Engineer: The target is the terminase small subunit from Mannheimia, possibly one domain of it; the binder is a nanobody. Positions count straight along each chain shown.

Target sequence: MPRIRTETLTEKQEAFCIAYLECGNILKAYQSVNTGSMKPHSMRARASEMMNDYRVFNELKQLIRARKAKGERLPKFRKGSLMAEWLESNNLKNDP

Starting nanobody: EVQLVESGGGLVQAGGSLRLSCVASGIDISNELLAWYRQPPGNERDWVATIFRSTLIYADSVKGRFTVSRDNAKNTLYLQMNSLEPEDTATYYCWDGDYDIWGQGTLVTVSS

This is the structural model for those sequences.
Amino acid sequence: MPRIRTETLTEKQEAFCIAYLECGNILKAYQSVNTGSMKPHSMRARASEMMNDYRVFNELKQLIRARKAKGERLPKFRKGSLMAEWLESNNLKNDP
Amino acid sequence: EVQLVESGGGLVQAGGSLRLSCVASGIDISNELLAWYRQPPGNERDWVATIFRSTLIYADSVKGRFTVSRDNAKNTLYLQMNSLEPEDTATYYCWDGDYDIWGQGTLVTVSS
């Protein structure tokens, strides 16, 4: 029988989403959930992979919309980043 | 109905090139967050590249070899794959991150 690809959000991915929405920094968020030792180049590559994982992006969308619905503020994301551009495109930025 | 359909996969020798296409229907992709993924045999899907507006982001394993692009007039996302290696063998999928939809995939096999 063909197996459907069922991929679920891991605990590490969930923790990354929470940390990223607290600090607005991909590398810092990844560092907070990474218990292993690795070289800085490898860490930046892994952090990018984490941020660009579809399960992570889907969770971030849900958390962001929930925070917006509660009137909560998001952290400042770096100008020109994927998250900053996506929030602007979807009218999900903080109110001035 | 929103659909994504990949094509362009096949058998290629190491060092070769392929261009994959992902044709969308039912949506206008011009402002969508789009990505390519690949699933090697027996493994989970790995992120390959993301395109959103002018932002292009690549996995470290494909930087300098793969290029993602978009043709809005044809409503099509592309992945140009150069300098292919056997470890690039996988089923390649396109993903629309705003709708959370996937294509059915196109198989790329890189022989040494």

Every structure and outcome discussed here is computed by a structure prediction model; no assay has measured any of it. The starting nanobody is the first incumbent. Trial 1 makes three changes to it: L to V at position 33 in CDR1, R to H at position 53 in CDR2, and W to F at position 95 in CDR3. How does it fare?

Analyst: It scores far below the incumbent, which stays. In the incumbent, the binder's L33 rests against the target's F57, L82 and W86, R53 touches S89, and W95 sits against Y54 and F57. The variant has no reliable predicted pose, so its new contacts can't be read. All three changes trim or swap side chains that touch the target, which probably weakens the fit, but the trial can't say which matters most.

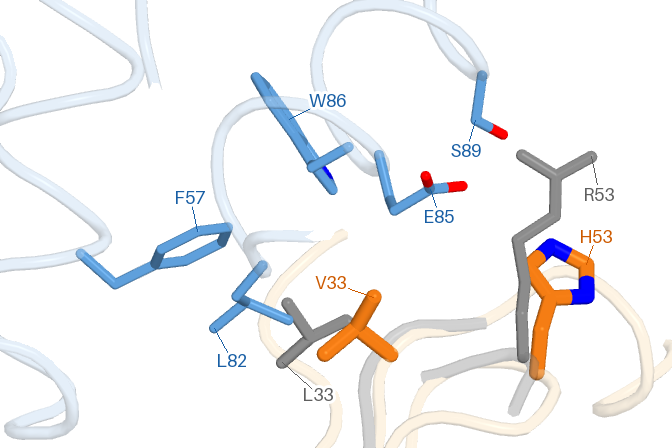
Binder changes L33V and R53H, laid onto the earlier design's pose, near the target's F57, L82, E85, W86 and S89; old side chains are gray, new ones orange and target residues blue. Each close-up shows one of several predicted models, with close polar atoms joined by dashes; the description keeps to bonds found in a majority of the models.

Engineer: Trial 2 makes one change to the same incumbent, I to F at position 57 in CDR2. Does a larger, aromatic side chain help there?

Analyst: No, predicted affinity decreases, and I57 stays. I57 touches the target's L82, and F57 on the binder still does. The listed contacts therefore don't explain the drop; the extra bulk may simply fit less well.

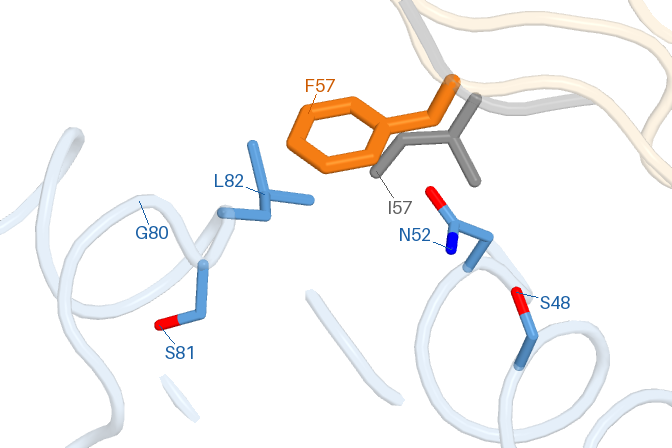
Binder change I57F, shown with the target's S48, N52, G80, S81 and L82.

Engineer: Trial 3 combines R to Y at position 53 in CDR2 with D to T at position 98 and D to Y at position 100, both in CDR3. What happens?

Analyst: Predicted affinity decreases sharply, so none of the three is kept. In the incumbent, R53 touches the target's S89, D98 hydrogen-bonds to W86, and D100 hydrogen-bonds to N58. No dependable pose is predicted for the variant. Three charged side chains disappear at once, a likely source of trouble, though their shares can't be separated.

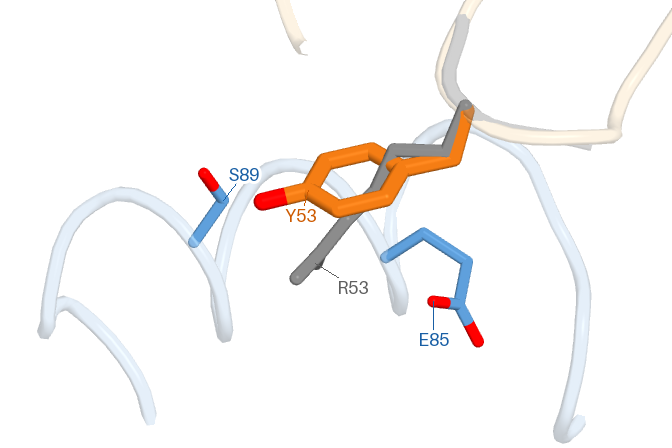
Binder change R53Y, laid onto the earlier design's pose, near the target's E85 and S89.

Engineer: Trial 4 is a single change, T to M at position 55 in CDR2. Where does it land?

Analyst: It scores above the incumbent and replaces it, so M55 is carried forward. T55 makes only marginal contact with the target's G80. M55 reaches S81, L82 and E85 instead. The longer, greasier side chain probably gains by covering more of the surface, L82 included.

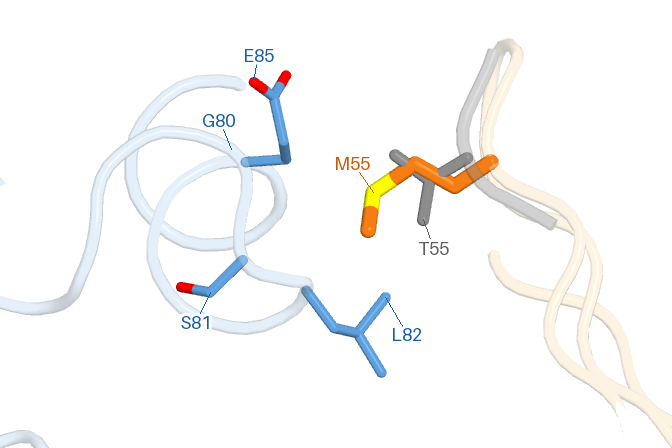
Binder change T55M, shown with the target's G80, S81, L82 and E85.

Engineer: Trial 5 starts from that M55 design and makes one change, D to P at position 100 in CDR3. How is it predicted to bind?

Analyst: Far more weakly than the incumbent, so D100 stays. D100 hydrogen-bonds to the target's N58. Proline's side chain can't form that bond, which likely contributes to the loss. The variant's own pose is too uncertain to show what replaces it.

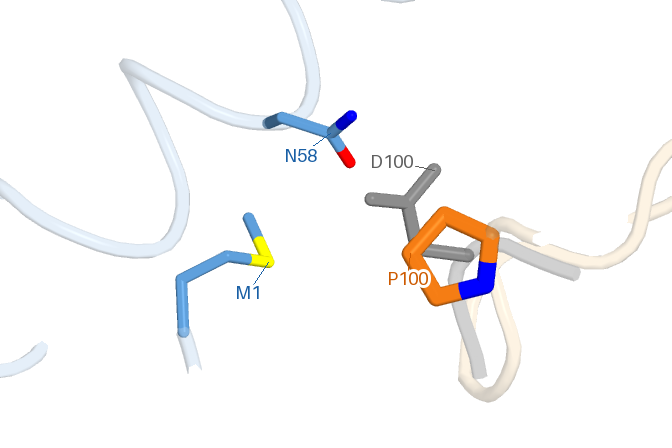
Binder change D100P, laid onto the earlier design's pose, near the target's M1 and N58.

Engineer: Trial 6 changes L to I at position 33 in CDR1, I to Y at position 57 in CDR2, and I to D at position 101 in CDR3. Does the set work?

Analyst: It scores far below the incumbent, and all three are dropped. L33 lies against the target's F57, L82 and W86, and I57 against L82; I101 has no steady target contact. The model offers no trustworthy pose for the variant. Swapping a greasy side chain for a charged one at position 101 may upset the loop itself, but the trial doesn't isolate that change.

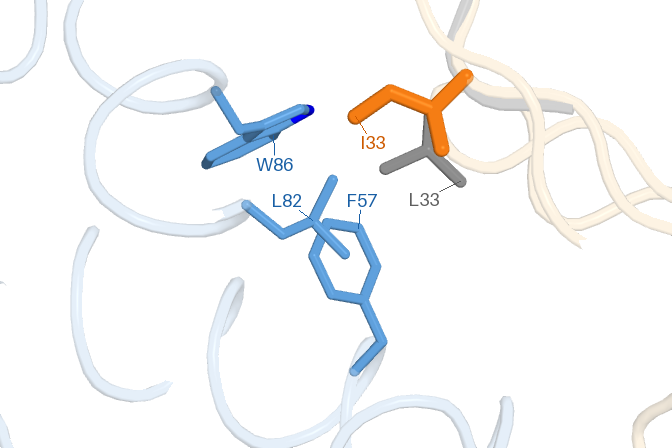
Binder change L33I, laid onto the earlier design's pose, near the target's F57, L82 and W86.

Engineer: Trial 7 takes D to Y at position 100 by itself. With nothing else altered, what is the result?

Analyst: A sharp decrease in predicted affinity; the incumbent keeps D100. Its hydrogen bond to the target's N58 is again what is at stake, and again the variant's pose can't be trusted. Tyrosine is much bulkier and carries no charge, so it probably can't take the place of a compact acid here.

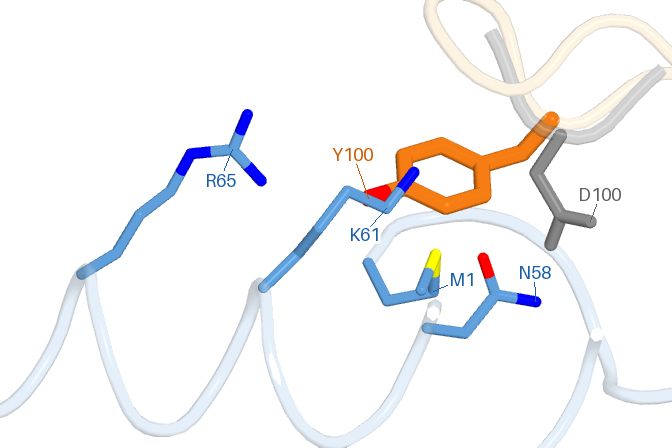
Binder change D100Y, laid onto the earlier design's pose, near the target's M1, N58, K61 and R65.

Engineer: Trial 8 joins T to D at position 50 and R to I at position 53, both in CDR2, with D to P at position 100 in CDR3. What do the predictions say?

Analyst: The set scores far below the incumbent and is not kept. T50 hydrogen-bonds to the target's N52, R53 forms a salt bridge with E85 and touches S89, and D100 hydrogen-bonds to N58. With no reliable pose, the new contacts are unknown. Isoleucine can't pair with E85's charge, which probably costs something, but D100P is already harmful alone.

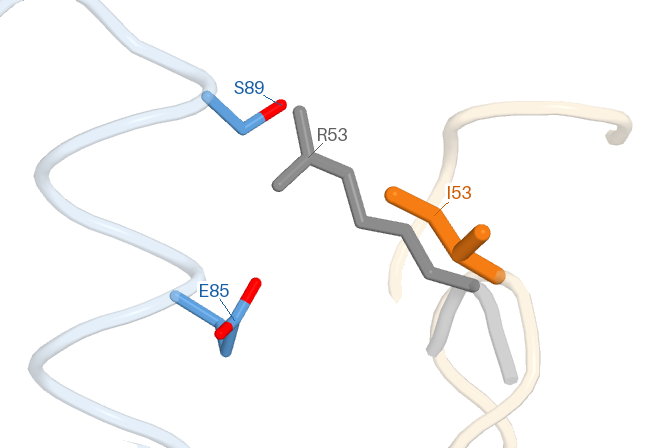
Binder change R53I, laid onto the earlier design's pose, near the target's E85 and S89.

Engineer: Trial 9 changes L to Y at position 33 in CDR1, I to R at position 57 in CDR2, and D to N at position 98 in CDR3. What does that do?

Analyst: Predicted affinity increases, and Y33, R57 and N98 join M55 in the new incumbent. Y33 keeps the target's F57 and L82 but loses W86. R57 still touches L82 and adds a hydrogen bond to the backbone of G80. N98 retains the hydrogen bond to W86. Elsewhere, the binder's R45 now meets Y54 and T50 meets L82. The new bond from R57 plausibly helps, though the gain belongs to the set.

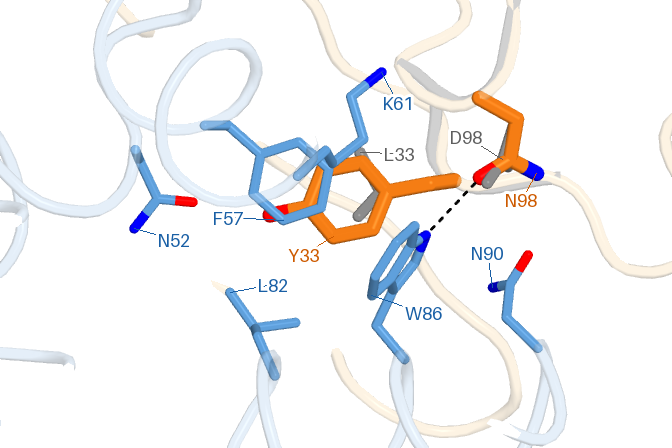
Binder changes L33Y and D98N, shown with the target's N52, F57, K61, L82, W86 and N90.

Engineer: Trial 10 changes Y to W at position 33 in CDR1, F to I at position 52 in CDR2, and M to T at position 55, which restores the starting residue there. Which way does it go?

Analyst: Up: it scores above the incumbent and takes its place, now carrying W33, I52, T55, R57 and N98. W33 touches the target's M51, F57, L82 and W86, where Y33 had only F57 and L82. I52 keeps E85 and W86 and adds L82, while T55 gives up S81 but holds L82 and E85. N31 gains contact with S89 and a bond from its backbone to N90, and W47 gains S48; R45 loses Y54. The broader greasy contact of W33 is a likely contributor, but no single change earns the credit.

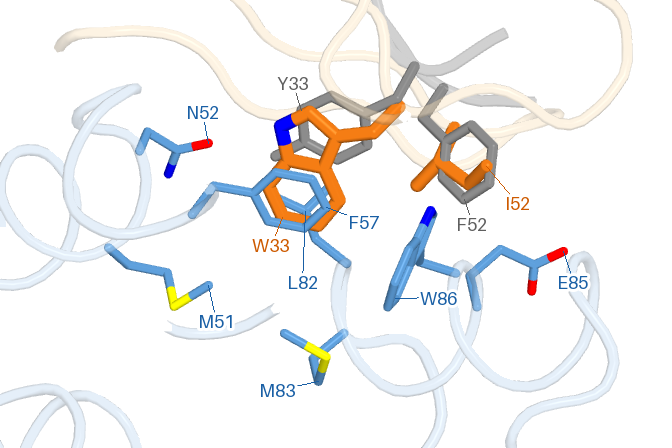
Binder changes Y33W and F52I, shown with the target's M51, N52, F57, L82, M83, E85 and W86.

Engineer: Trial 11 is one change to that design, Y to L at position 99 in CDR3. Does it matter?

Analyst: A great deal: predicted affinity decreases sharply, and Y99 stays. Y99 makes only slight contact with the target's K61, and L99 has no steady contact. The larger shifts are elsewhere: N31 loses S89 and N90, and W33 trades M51 for K61. Leucine lacks tyrosine's aromatic ring and polar group, so Y99 may support the loop more than it grips the target.

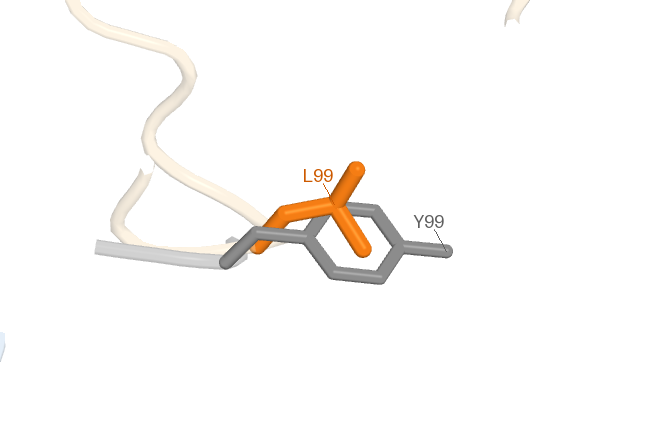
Binder change Y99L, with no target residue close enough to be drawn.

Engineer: Trial 12 changes T to I at position 50 in CDR2. Is a greasier side chain an improvement?

Analyst: No, it scores far below the incumbent, and T50 stays. T50 hydrogen-bonds to the target's N52 and touches L82. I50 touches N52, F57 and L82, but its side chain can't hydrogen-bond, a probable cost that the added contact doesn't repay. N31 also loses S89 and N90, W33 swaps M51 for K61, and R45 regains Y54.

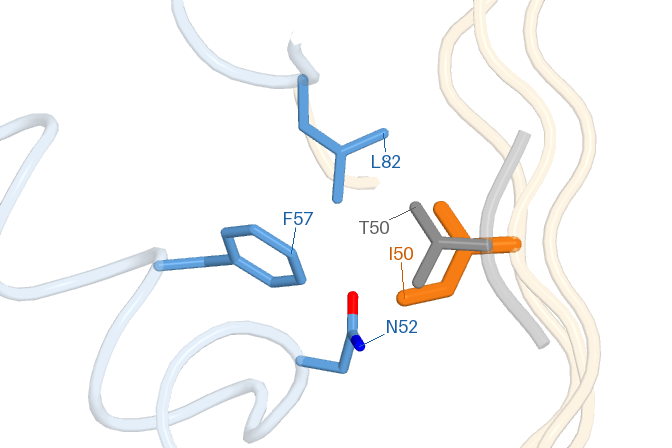
Binder change T50I, shown with the target's N52, F57 and L82.

Engineer: Trial 13 combines T to N at position 55 in CDR2 with N to D at position 98 and Y to W at position 99 in CDR3. The outcome?

Analyst: Predicted affinity decreases sharply, and the incumbent stands. N55 keeps the target's L82 and E85 and adds a hydrogen bond to the backbone of G80. D98 preserves every contact N98 makes with K61, W86 and N90. W99 loses the slight touch on K61, N31 loses S89 and N90, and W47 loses S48. These contacts only partly explain so large a drop, and the trial doesn't single out a culprit.

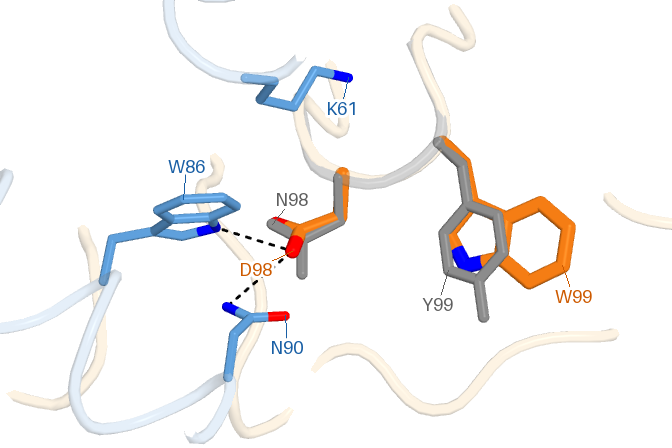
Binder changes N98D and Y99W, shown with the target's K61, W86 and N90.

Engineer: Trial 14 changes W to L at position 33 in CDR1, returning the starting residue to the current design. How does it compare?

Analyst: It scores below the incumbent, so W33 stays. L33 holds the target's F57 and W86 but gives up M51 and L82, as expected of a smaller side chain without an aromatic ring. T55 gains a hydrogen bond to the backbone of G80, while N31 loses S89 and N90 and W47 loses S48.

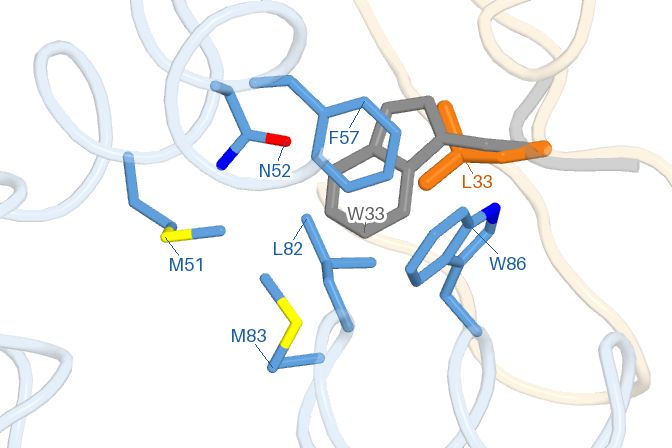
Binder change W33L, shown with the target's M51, N52, F57, L82, M83 and W86.

Engineer: Trial 15 changes N to F at position 31 in CDR1, R to N at position 57 in CDR2, and W to F at position 95 in CDR3. What follows?

Analyst: A large decrease in predicted affinity, and all three are rejected. The pose shifts, and none of the new residues holds a steady target contact. Gone are N31's contacts with S89 and N90, R57's with G80 and L82, and W95's with Y54, F57 and N58. W33 also loses M51 and W86, and Y37 its bond to the backbone of Y54. R45 touching Y54 and a salt bridge from D100 to K61 don't compensate. Shorter, uncharged N57 probably can't reach as arginine does, but the shares remain unknown.

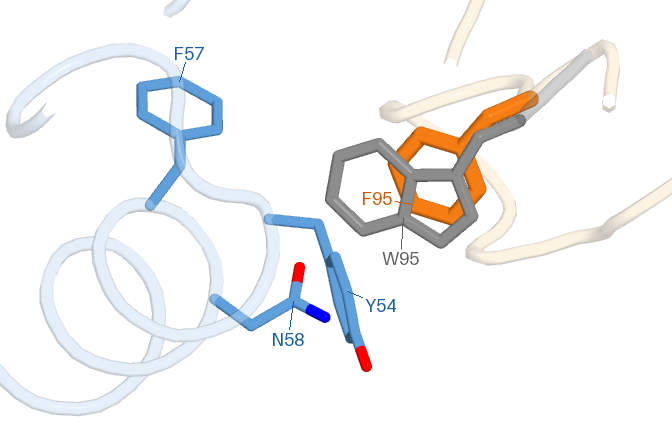
Binder change W95F, shown with the target's Y54, F57 and N58.

Engineer: Trial 16 changes T to S at position 55 in CDR2, with N to R at position 98 and D to N at position 100 in CDR3. Is this set tolerated?

Analyst: It isn't; it scores far below the incumbent, which is unchanged. T55 touches the target's L82 and E85, N98 bonds with K61, W86 and N90, and D100 hydrogen-bonds to N58. No dependable pose emerges for the variant. Arginine at 98 would bring positive charge near K61, a plausible source of repulsion, but the changes aren't separated.

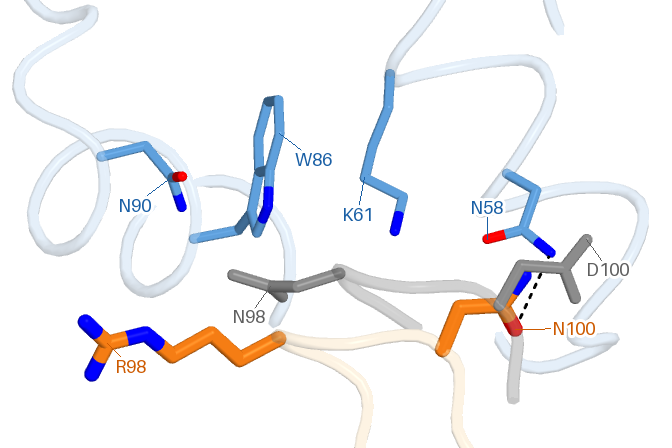
Binder changes N98R and D100N, laid onto the earlier design's pose, near the target's N58, K61, W86 and N90.

Engineer: Trial 17 changes R to K at position 53 in CDR2, with W to S at position 95 and D to S at position 100 in CDR3. And here?

Analyst: Predicted affinity decreases sharply, and nothing is carried forward. R53 pairs with the target's E85 and touches S89, W95 covers Y54, F57 and N58, and D100 bonds to N58. The variant's pose is unreliable. Lysine keeps the positive charge, so the loss of W95's large aromatic surface is a likelier problem, though the trial can't prove it.

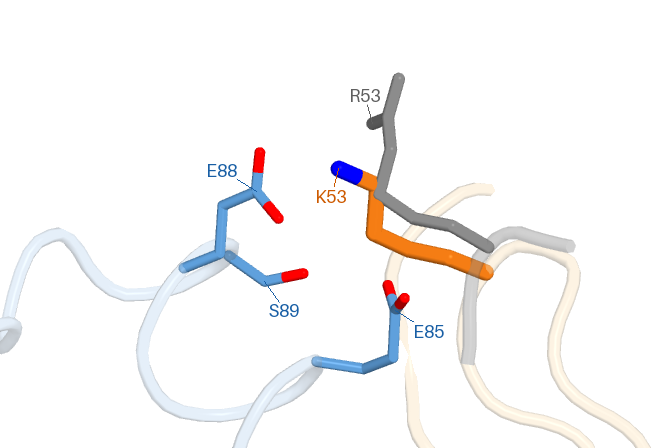
Binder change R53K, laid onto the earlier design's pose, near the target's E85, E88 and S89.

Engineer: Which design is best overall, and what does it change from the start?

Analyst: The trial 10 design. It differs from the start by W33, I52, R57 and N98, and its predicted affinity is far above the starting design's.

Best design: EVQLVESGGGLVQAGGSLRLSCVASGIDISNEWLAWYRQPPGNERDWVATIIRSTLRYADSVKGRFTVSRDNAKNTLYLQMNSLEPEDTATYYCWDGNYDIWGQGTLVTVSS

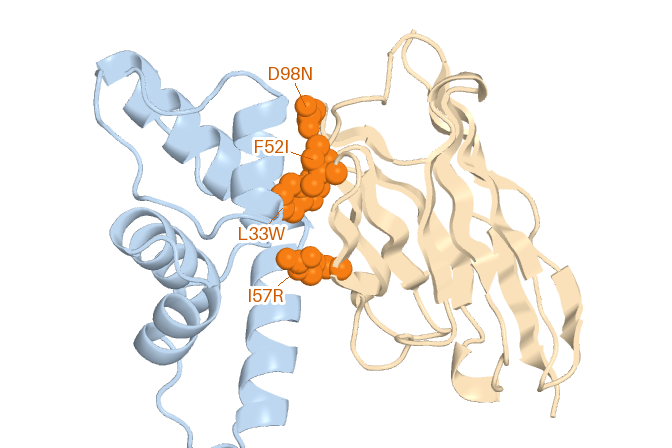
The whole final complex, with the target in pale blue, the binder in pale orange, and the side chains that differ from the start as orange spheres.

Engineer: What does this target want from a binder?

Analyst: The predictions favor a large aromatic side chain at position 33, against the target's M51, F57, L82 and W86; going back from W to L costs predicted affinity. W95 covers Y54, F57 and N58, and every set that replaces it does far worse, though always alongside other changes.

Around that greasy center, polar groups need to stay matched. Position 50 favors T, which bonds to N52; I alone does far worse. Position 100 favors D, facing N58: P and Y each fail alone, while N and S are tried only in sets. Position 53 appears to favor R, near E85 and S89, and position 57 R, which reaches G80 and L82, but the evidence for both comes largely from combined changes. N at 98 and I at 52 also arrive in improving sets, so their own value is unproven.

Y99 deserves protection despite its slight target contact, since L alone is costly. Position 55 is less settled: M helps the starting design, yet T returns within a better set. Above all, the predictions advise against giving up the acid at 100 or the hydrogen-bonding side chain at 50 for greasy contact, and against trimming the aromatic at 33.